Target, nicotinate (nicotinamide) nucleotide adenylyltransferase from Eubacteriales: MERAIVIIGGSFNPPTIAHMMLAEITKKQISANFVLFVPAKISYMMEWKQYQNSDILSDDIRIQALESMENEWLKIERCELDGIVSGTSYDTLNYIKNKYQTQRVYFAIGSDKLDEIPKWYNSEQLLNENKFIVIQRNNDDIQQLIQDSAFLKLHNESFIICDESDDSTQQISSTKVREAMDKGDYDEIKEMVPDSVYQIITNNIDIQKQDE

Starting nanobody: QVQLVETGGGLVQTGGSLRLSCKASGRTFNIYLMGWFRQAPGKERDFVAKINWSSGSTTYADSVKGRFTISRDNASNMVYLLMNNLKPEDTAVYYCAALDEDDVGAGEGAFRTYWGQGTQVTVSS

Co-folded model of the target and the binder:
């Protein structure tokens, strides 16, 4: 049987314990062989990027942190970061299917993304060709949200509702890590990121503050 | 999912001042940047100023540096633009913007900009 791969997109700015837990939960949900983290390229924010943003972790720091989390079943897929693909979900999933020689690709999304899917590039074909693992956010009734949308209802078989929901992952976010970094609250940072990521990002805090 | 409402626009004479306000509501916990853009008739929307929501770090377009000041109040989810020494070329619809960042389970919306409805600023000679 072909390998089964879970795809988890995001900013990873920085990666956190919540990303690792999501990888574990979704891997279990479909008995996947691998999970791929697919970091977004910051350049996709064209409205904002042209006016310098020193507060965004560099691509190099983000990828070092992500690479520190790799193991035998968790890998980093750089296709969006390296500009190989457009950054639409359709193009990313097709690239991954070709690169990894499998059609068993599962895209993990939060339930808060369900109402956005109809606006995604090539969304009908995307849903026809791919499976989505939907993780509950904000106590959403995922099945009801799908049934309430004429578009999503037609593609009900494309969705797999994740059995597990973890309140602790909702309390940890890249934004909260960056807030703790700004306050110099190293104990709070340590609670929200893997140990290896902690070392990478706190070393870069010290370098950035010395340059100011 | 983020709602932005601007206030404070109006008519002002050259050399005058205005203060724009923007209230963010909805799912605001993932806001990464707040900012102001403006659009003059027949022109593209143009960057004015931004502020990093957590650090308070600011950036300005060259045309407004020294005249405009962006600030924020995280507790009230407000961002402000103080505009001093206004010129006729500052006449535009001013839009509040929020850059939302999805750090877990994001699709095509890992970085997404939300826009307010805009407020008119008119600077008379």
């Amino acid at each position: 049987m072909e390998r089964a791969i879970v795809i988890i997109g995001g900013s990873f700015n920085p990666p956190t314990i919540a990303h690792m837990m999501l990888a574990e939960i979704t891997k279990k949900q479909i008995s996947a062989n691998f999970v791929l983290f697919v970091p977004a390229k910051i350049s996709y924010m064209m409205e904002w990027k042209q006016y310098q943003n020193s507060d965004i972790l560099s691509d190099d720091i983000r990828i070092q942190a992500l690479e520190s989390m790799e193991n035998e079943w968790l890998k980093i897929e750089r296709c969006e970061l390296d500009g190989i693909v457009s950054g639409t979900s359709y193009d990313t999933l097709n690239y991954i299917k070709n690169k990894y020689q499998t059609q068993r690709v599962y895209f993990a999304i939060g339930s808060d993304k369900l109402d956005e899917i109809p606006k995604w590039y090539n969304s009908e074909q995307l849903l026809n060709e791919n499976k989505f693992i939907v993780i509950q956010r904000n106590n959403d009734d995922i099945q009801q949200l799908i049934q309430d949308s004429a578009f999503l209802k037609l593609h009900n078989e494309s969705f797999i509702i994740c059995d597990e929901s973890d309140d602790s992952t909702q309390q940890i976010s890249s934004t909260k890590v960056r807030e703790a970094m700004d306050k110099g609250d190293y104990d709070e940072i340590k609670e929200m990121v893997p140990d290896s990521v902690y070392q990478i990002i706190t070393n870069n805090i010290d370098i950035q503050k010395q340059d100011e | 999912q983020v709602q932005l409402v601007e206030t404070g626009g109006g008519l002002v004479q050259t050399g005058g001042s205005l203060r724009l306000s923007c209230k963010a509501s909805g799912r605001t916990f993932n806001i990464y940047l707040m900012g102001w853009f403006r659009q003059a008739p027949g022109k593209e929307r143009d960057f004015v100023a931004k502020i990093n929501w957590s650090s308070g770090s600011t950036t300005y377009a060259d045309s407004v540096k020294g005249r405009f000041t962006i600030s924020r109040d995280n507790a009230s989810n407000m961002v402000y633009l103080l505009m001093n020494n206004l010129k006729p070329e500052d006449t535009a619809v001013y839009y509040c913007a929020a850059l939302d960042e999805d750090d877990v389970g994001a699709g095509e919306g890992a970085f997404r900009t939300y826009w307010g409805q805009g407020t008119q600023v008119t600077v008379s000679s």

Residues are numbered sequentially along each chain, not by an antibody scheme. The structures are models, and every verdict on binding comes from calculation rather than experiment.

The nanobody's CDR3 reaches into a pocket lined by target G9, G10, S11, H19 and L22, with target K113 and R178 nearby. CDR2 and the framework meet the target stretch from M45 to I56, which includes the aromatic W48 and Y51. This design is the first running best.

The first variant, L99F in CDR3, is predicted to be harmless but no help. The leucine lies against target M45 and W48, whereas the phenylalanine keeps only W48, and binder K50 and T59 lose their hold on target Y51. The running best is unchanged.

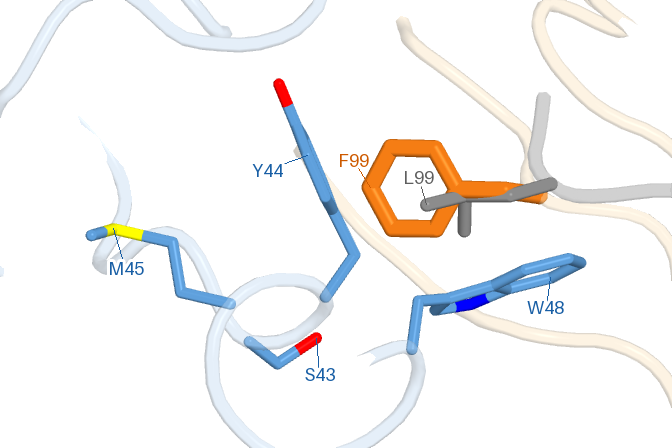
L99F beside target M45 and W48, with the old side chain gray, the new one orange and target residues blue. Here and below, any dashes link polar atoms that lie close in one sampled model; only those that persist from model to model count as bonds in the text.

G105Y/A110G, both in CDR3, ranks lower and is dropped. In the running best, G105 makes backbone hydrogen bonds with target G9 and G110, and binder A110 rests on target G10. The variant cannot be placed reliably on the target. A tyrosine may not fit where backbones approach so closely, though the lost alanine methyl could also matter.

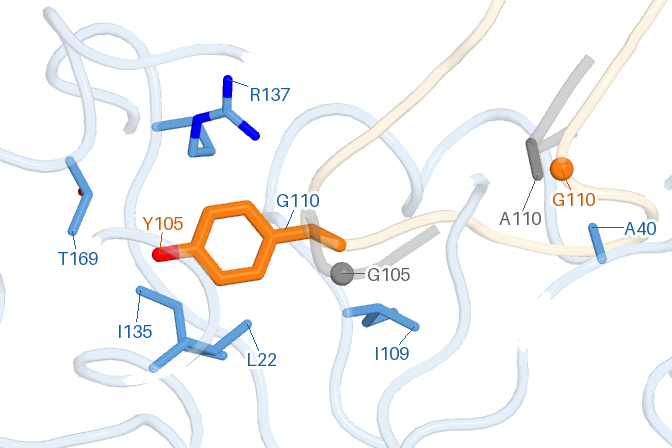
G105Y/A110G near target L22, A40, I109 and G110.

L99I/A106I comes out level in the prediction and is not kept. I99 touches target M45 and W48 just as leucine does. At binder position 106, a backbone hydrogen bond to target G9 gives way to packing against I7, V38, L93 and F107. Binder E101 and D102 lose hydrogen bonds to target S11, which may cancel the benefit of that hydrophobic burial.

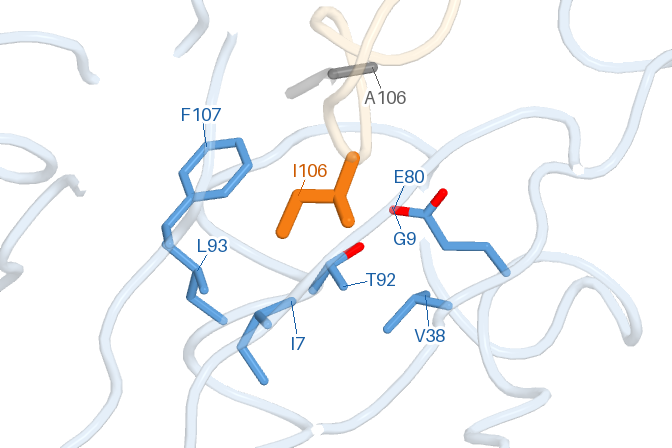
A106I among target I7, V38, L93 and F107, with the old binder superimposed on the new pose.

Y32L/S57R/V104I is predicted to bind better. In CDR1, L32 keeps the packing on target I56 but gives up the tyrosine's backbone contacts and its packing on R178. In CDR2, where serine had no stable partner, R57 forms a salt bridge with target D182. In CDR3, I104 stays on target L22 and leaves H19. The charge pair is a plausible gain, but no mutation is isolated, and all three enter the running best.

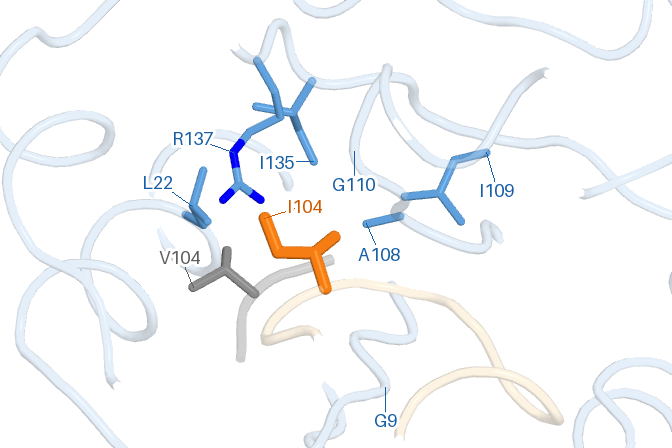
V104I among target L22, A108 and I109.

With F29W/R57V, the ranking holds about steady, so the running best stays. The tryptophan in CDR1 only grazes target N138, which the phenylalanine packs against, and V57 loses the salt bridge to target D182. That bridge therefore looks dispensable here, unless something else compensates, such as binder F111 regaining target I42.

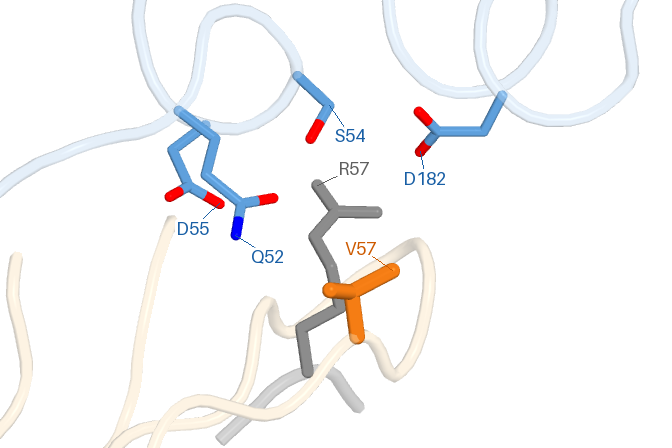
R57V near target Q52, D55 and D182.

G35N/L99F is favored by the calculation and becomes the running best. F99 moves from target M45 and W48 to I56, while N35 in CDR1, replacing a glycine that brushes W48, finds no regular partner. Binder R27 trades its salt bridge to target D140 for bridges to D115 and E116. Since L99F alone made no difference earlier, the gain may depend on N35 or on the mutations adopted since.

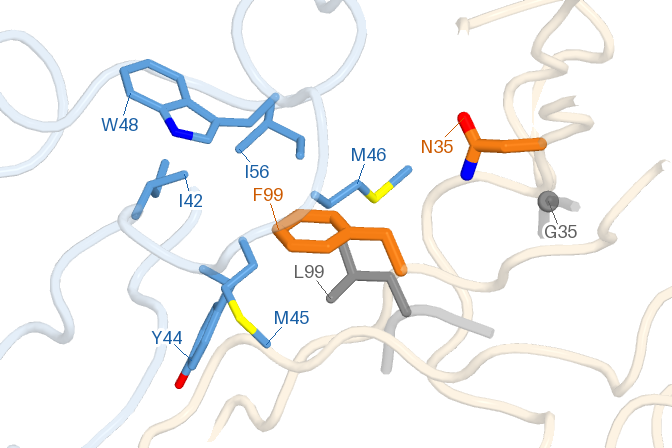
G35N/L99F near target M45, M46, W48 and I56.

A106S is predicted to be helpful and is carried forward. The alanine's backbone hydrogen bond to target S89 disappears, and the serine only lightly touches S89, F107 and W120. These contacts do not explain the gain. It may be indirect, as binder F37 now packs on target W48 and binder F111 on target N13.

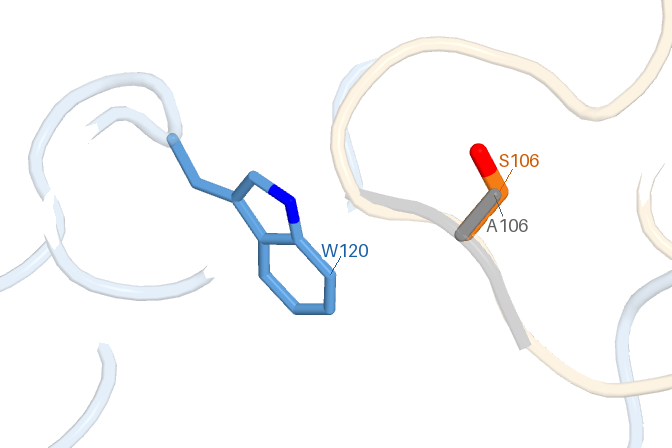
A106S beside target W120.

N30I, in CDR1, comes out behind in the prediction and is set aside. The asparagine skims target K113, and the isoleucine skims T175 and R178 instead. Binder R27 loses its salt bridge to target E116, and binder S54 its hydrogen bond to target E179. A hydrophobic side chain probably has little to offer in such polar surroundings.

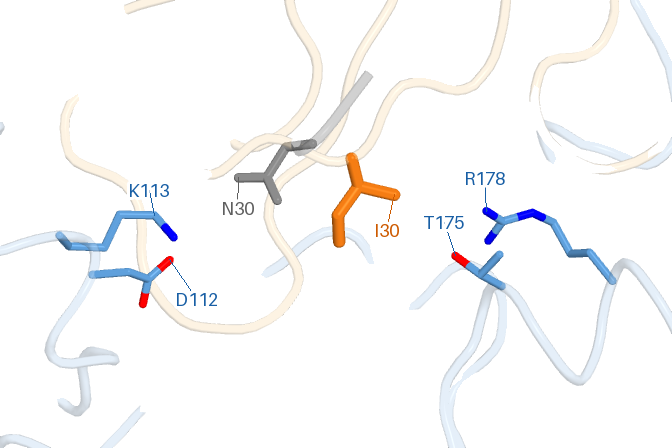
N30I near target D112, K113, T175 and R178.

F29S/A98M ranks higher, and both mutations join the running best. The phenylalanine sits against the charged target D112, whereas the serine hydrogen bonds to target K113, arguably a better match for this surface. Binder N30 also gains a hydrogen bond to target T175. Position 98 in CDR3 has no lasting target contact before or after, so any contribution from methionine is presumably indirect.

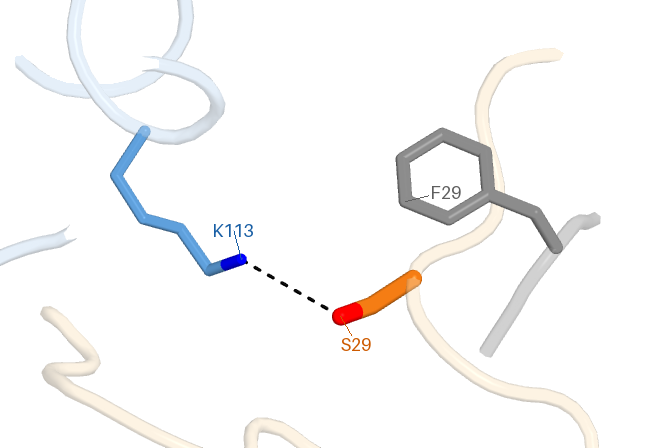
F29S beside target K113, with the old binder superimposed on the new pose.

L32E/I104V is predicted to bind far worse and is discarded. E32 gains a hydrogen bond to target T175 and a salt bridge to R178, but abandons the packing on I56. V104 keeps target L22 and I109 and loses A108. Binder S29 and N30 also lose their hydrogen bonds. The new charge pair apparently cannot repay these losses, though the blame cannot be divided between the mutations.

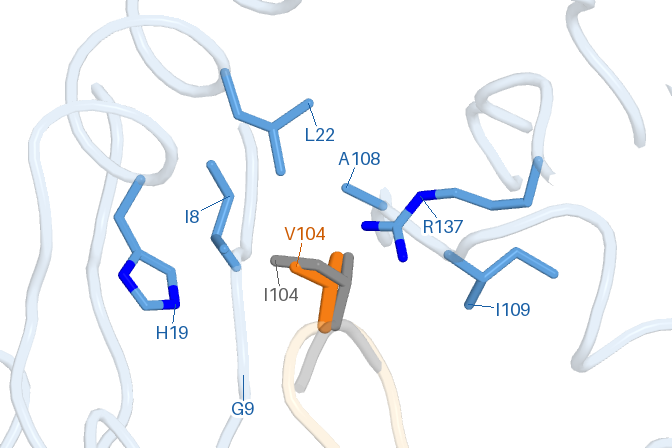
I104V among target L22, A108 and I109.

T113N, in CDR3, leaves the ranking essentially where it is and is not adopted. The threonine makes only glancing contact with target S43 and M46, and the asparagine with W48. A position so loosely engaged seems to tolerate either small polar residue.

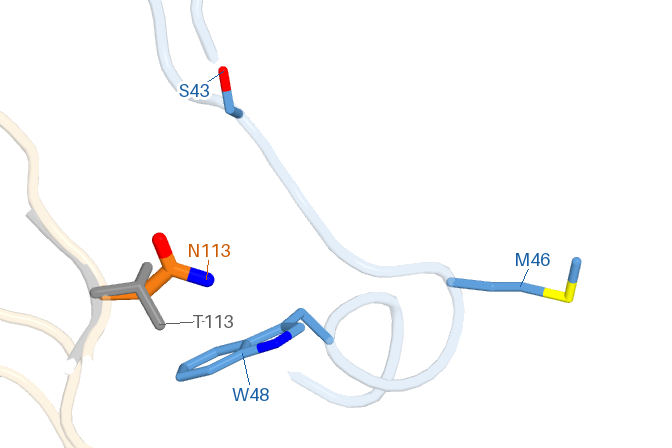
T113N near target S43, M46 and W48.

R27N/E101T is strongly disfavored by the calculation, and the running best stands. N27 loses the arginine's salt bridge to target D115. E101 hydrogen bonds to target S11 and N13 and pairs with R178, but the shorter, neutral threonine keeps only the bond to S11. The binder also shifts on the target, as might be expected when charged anchors in CDR1 and CDR3 go together.

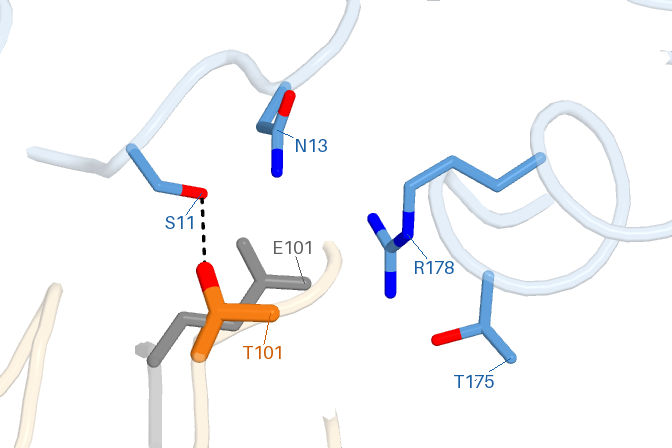
E101T near target S11, N13, T175 and R178.

E101H/I104H ranks much lower and is also dropped. The model finds no dependable pose, so the new contacts are unknown. Histidine cannot supply the negative charge that E101 offers target R178, and its polar ring is probably a poor substitute for isoleucine against target L22, A108 and I109.

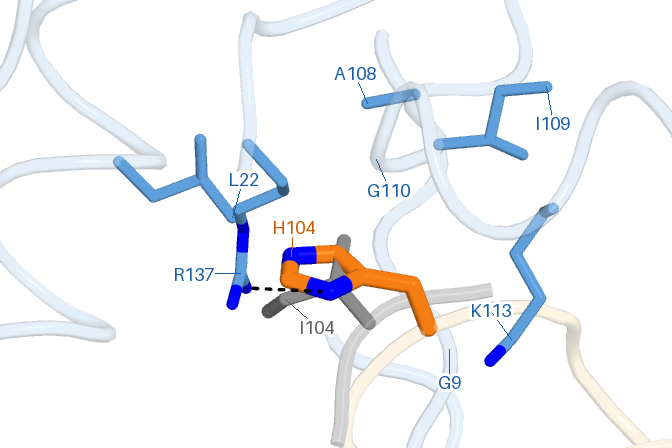
I104H near target L22, A108, I109 and R137.

D103G/I104T falls far behind in the prediction and is not kept. Glycine removes the CDR3 aspartate's hydrogen bond to target H19 and its salt bridge to R137. T104 retains target I109 and hydrogen bonds to the backbone of G110, but loses L22 and A108. The pose moves, suggesting that this acidic and hydrophobic pair helps seat the loop.

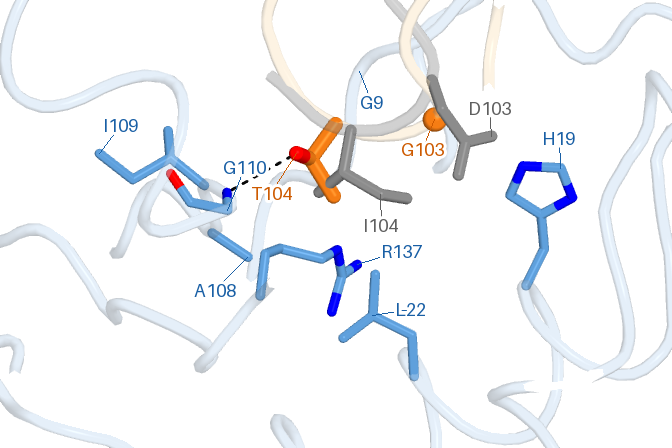
D103G/I104T near target H19, L22, I109, G110 and R137.

S55P/S106N is predicted to be very harmful, leaving the running best in place. In CDR2, proline replaces the serine's hydrogen bond to target D182 with simple packing. N106 adds only faint contacts with target K113 and E116, while binder N35 loses a hydrogen bond to target Y51. Proline may distort CDR2, or asparagine may sit badly in the pocket. Size alone is an unlikely reason, since isoleucine was tolerated at 106 in an earlier background.

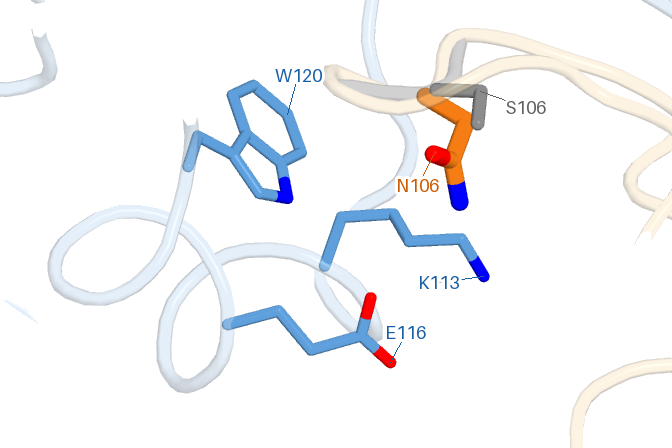
S106N near target K113, E116 and W120.

The best design overall is the one reached with F29S/A98M. It carries F29S/Y32L/G35N/S57R/A98M/L99F/V104I/A106S, ranks far above the start and has a confidently predicted interface.

Final nanobody: QVQLVETGGGLVQTGGSLRLSCKASGRTSNILLMNWFRQAPGKERDFVAKINWSSGRTTYADSVKGRFTISRDNASNMVYLLMNNLKPEDTAVYYCAMFDEDDIGSGEGAFRTYWGQGTQVTVSS

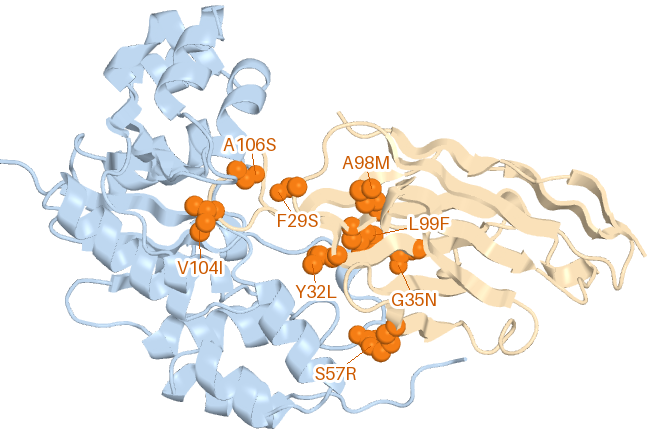
The final complex, with the target pale blue, the binder pale orange and the side chains that differ from the start as orange spheres.

Against this target, the predictions favor a CDR3 that brings acidic and hydrophobic side chains into the pocket. Binder E101, D102 and D103 pair with target R178, K113 and R137, respectively, and I104 fills the space by target L22, A108 and I109. Binder G105 lies backbone to backbone with target G9, serine is preferred to alanine at 106, and binder F111 packs on target A40, I42 and M46.

Outside the pocket, the favored design covers the target's M45 to I56 stretch with hydrophobic L32, L33, F37, F47 and F99. Its rim is polar: binder R27 meets target D115, S29 and N30 hydrogen bond to target K113 and T175, and S55 reaches target D182. Binder positions 57 and 113 appear more forgiving.

The calculations argue against isoleucine at binder position 30. They also disfavor variants that remove the acid at 101 or 103, put a smaller or polar residue at 104, add bulk at 105, place an acid at 32 or introduce proline at 55. Those latter warnings all come from paired mutations, so each is less certain on its own.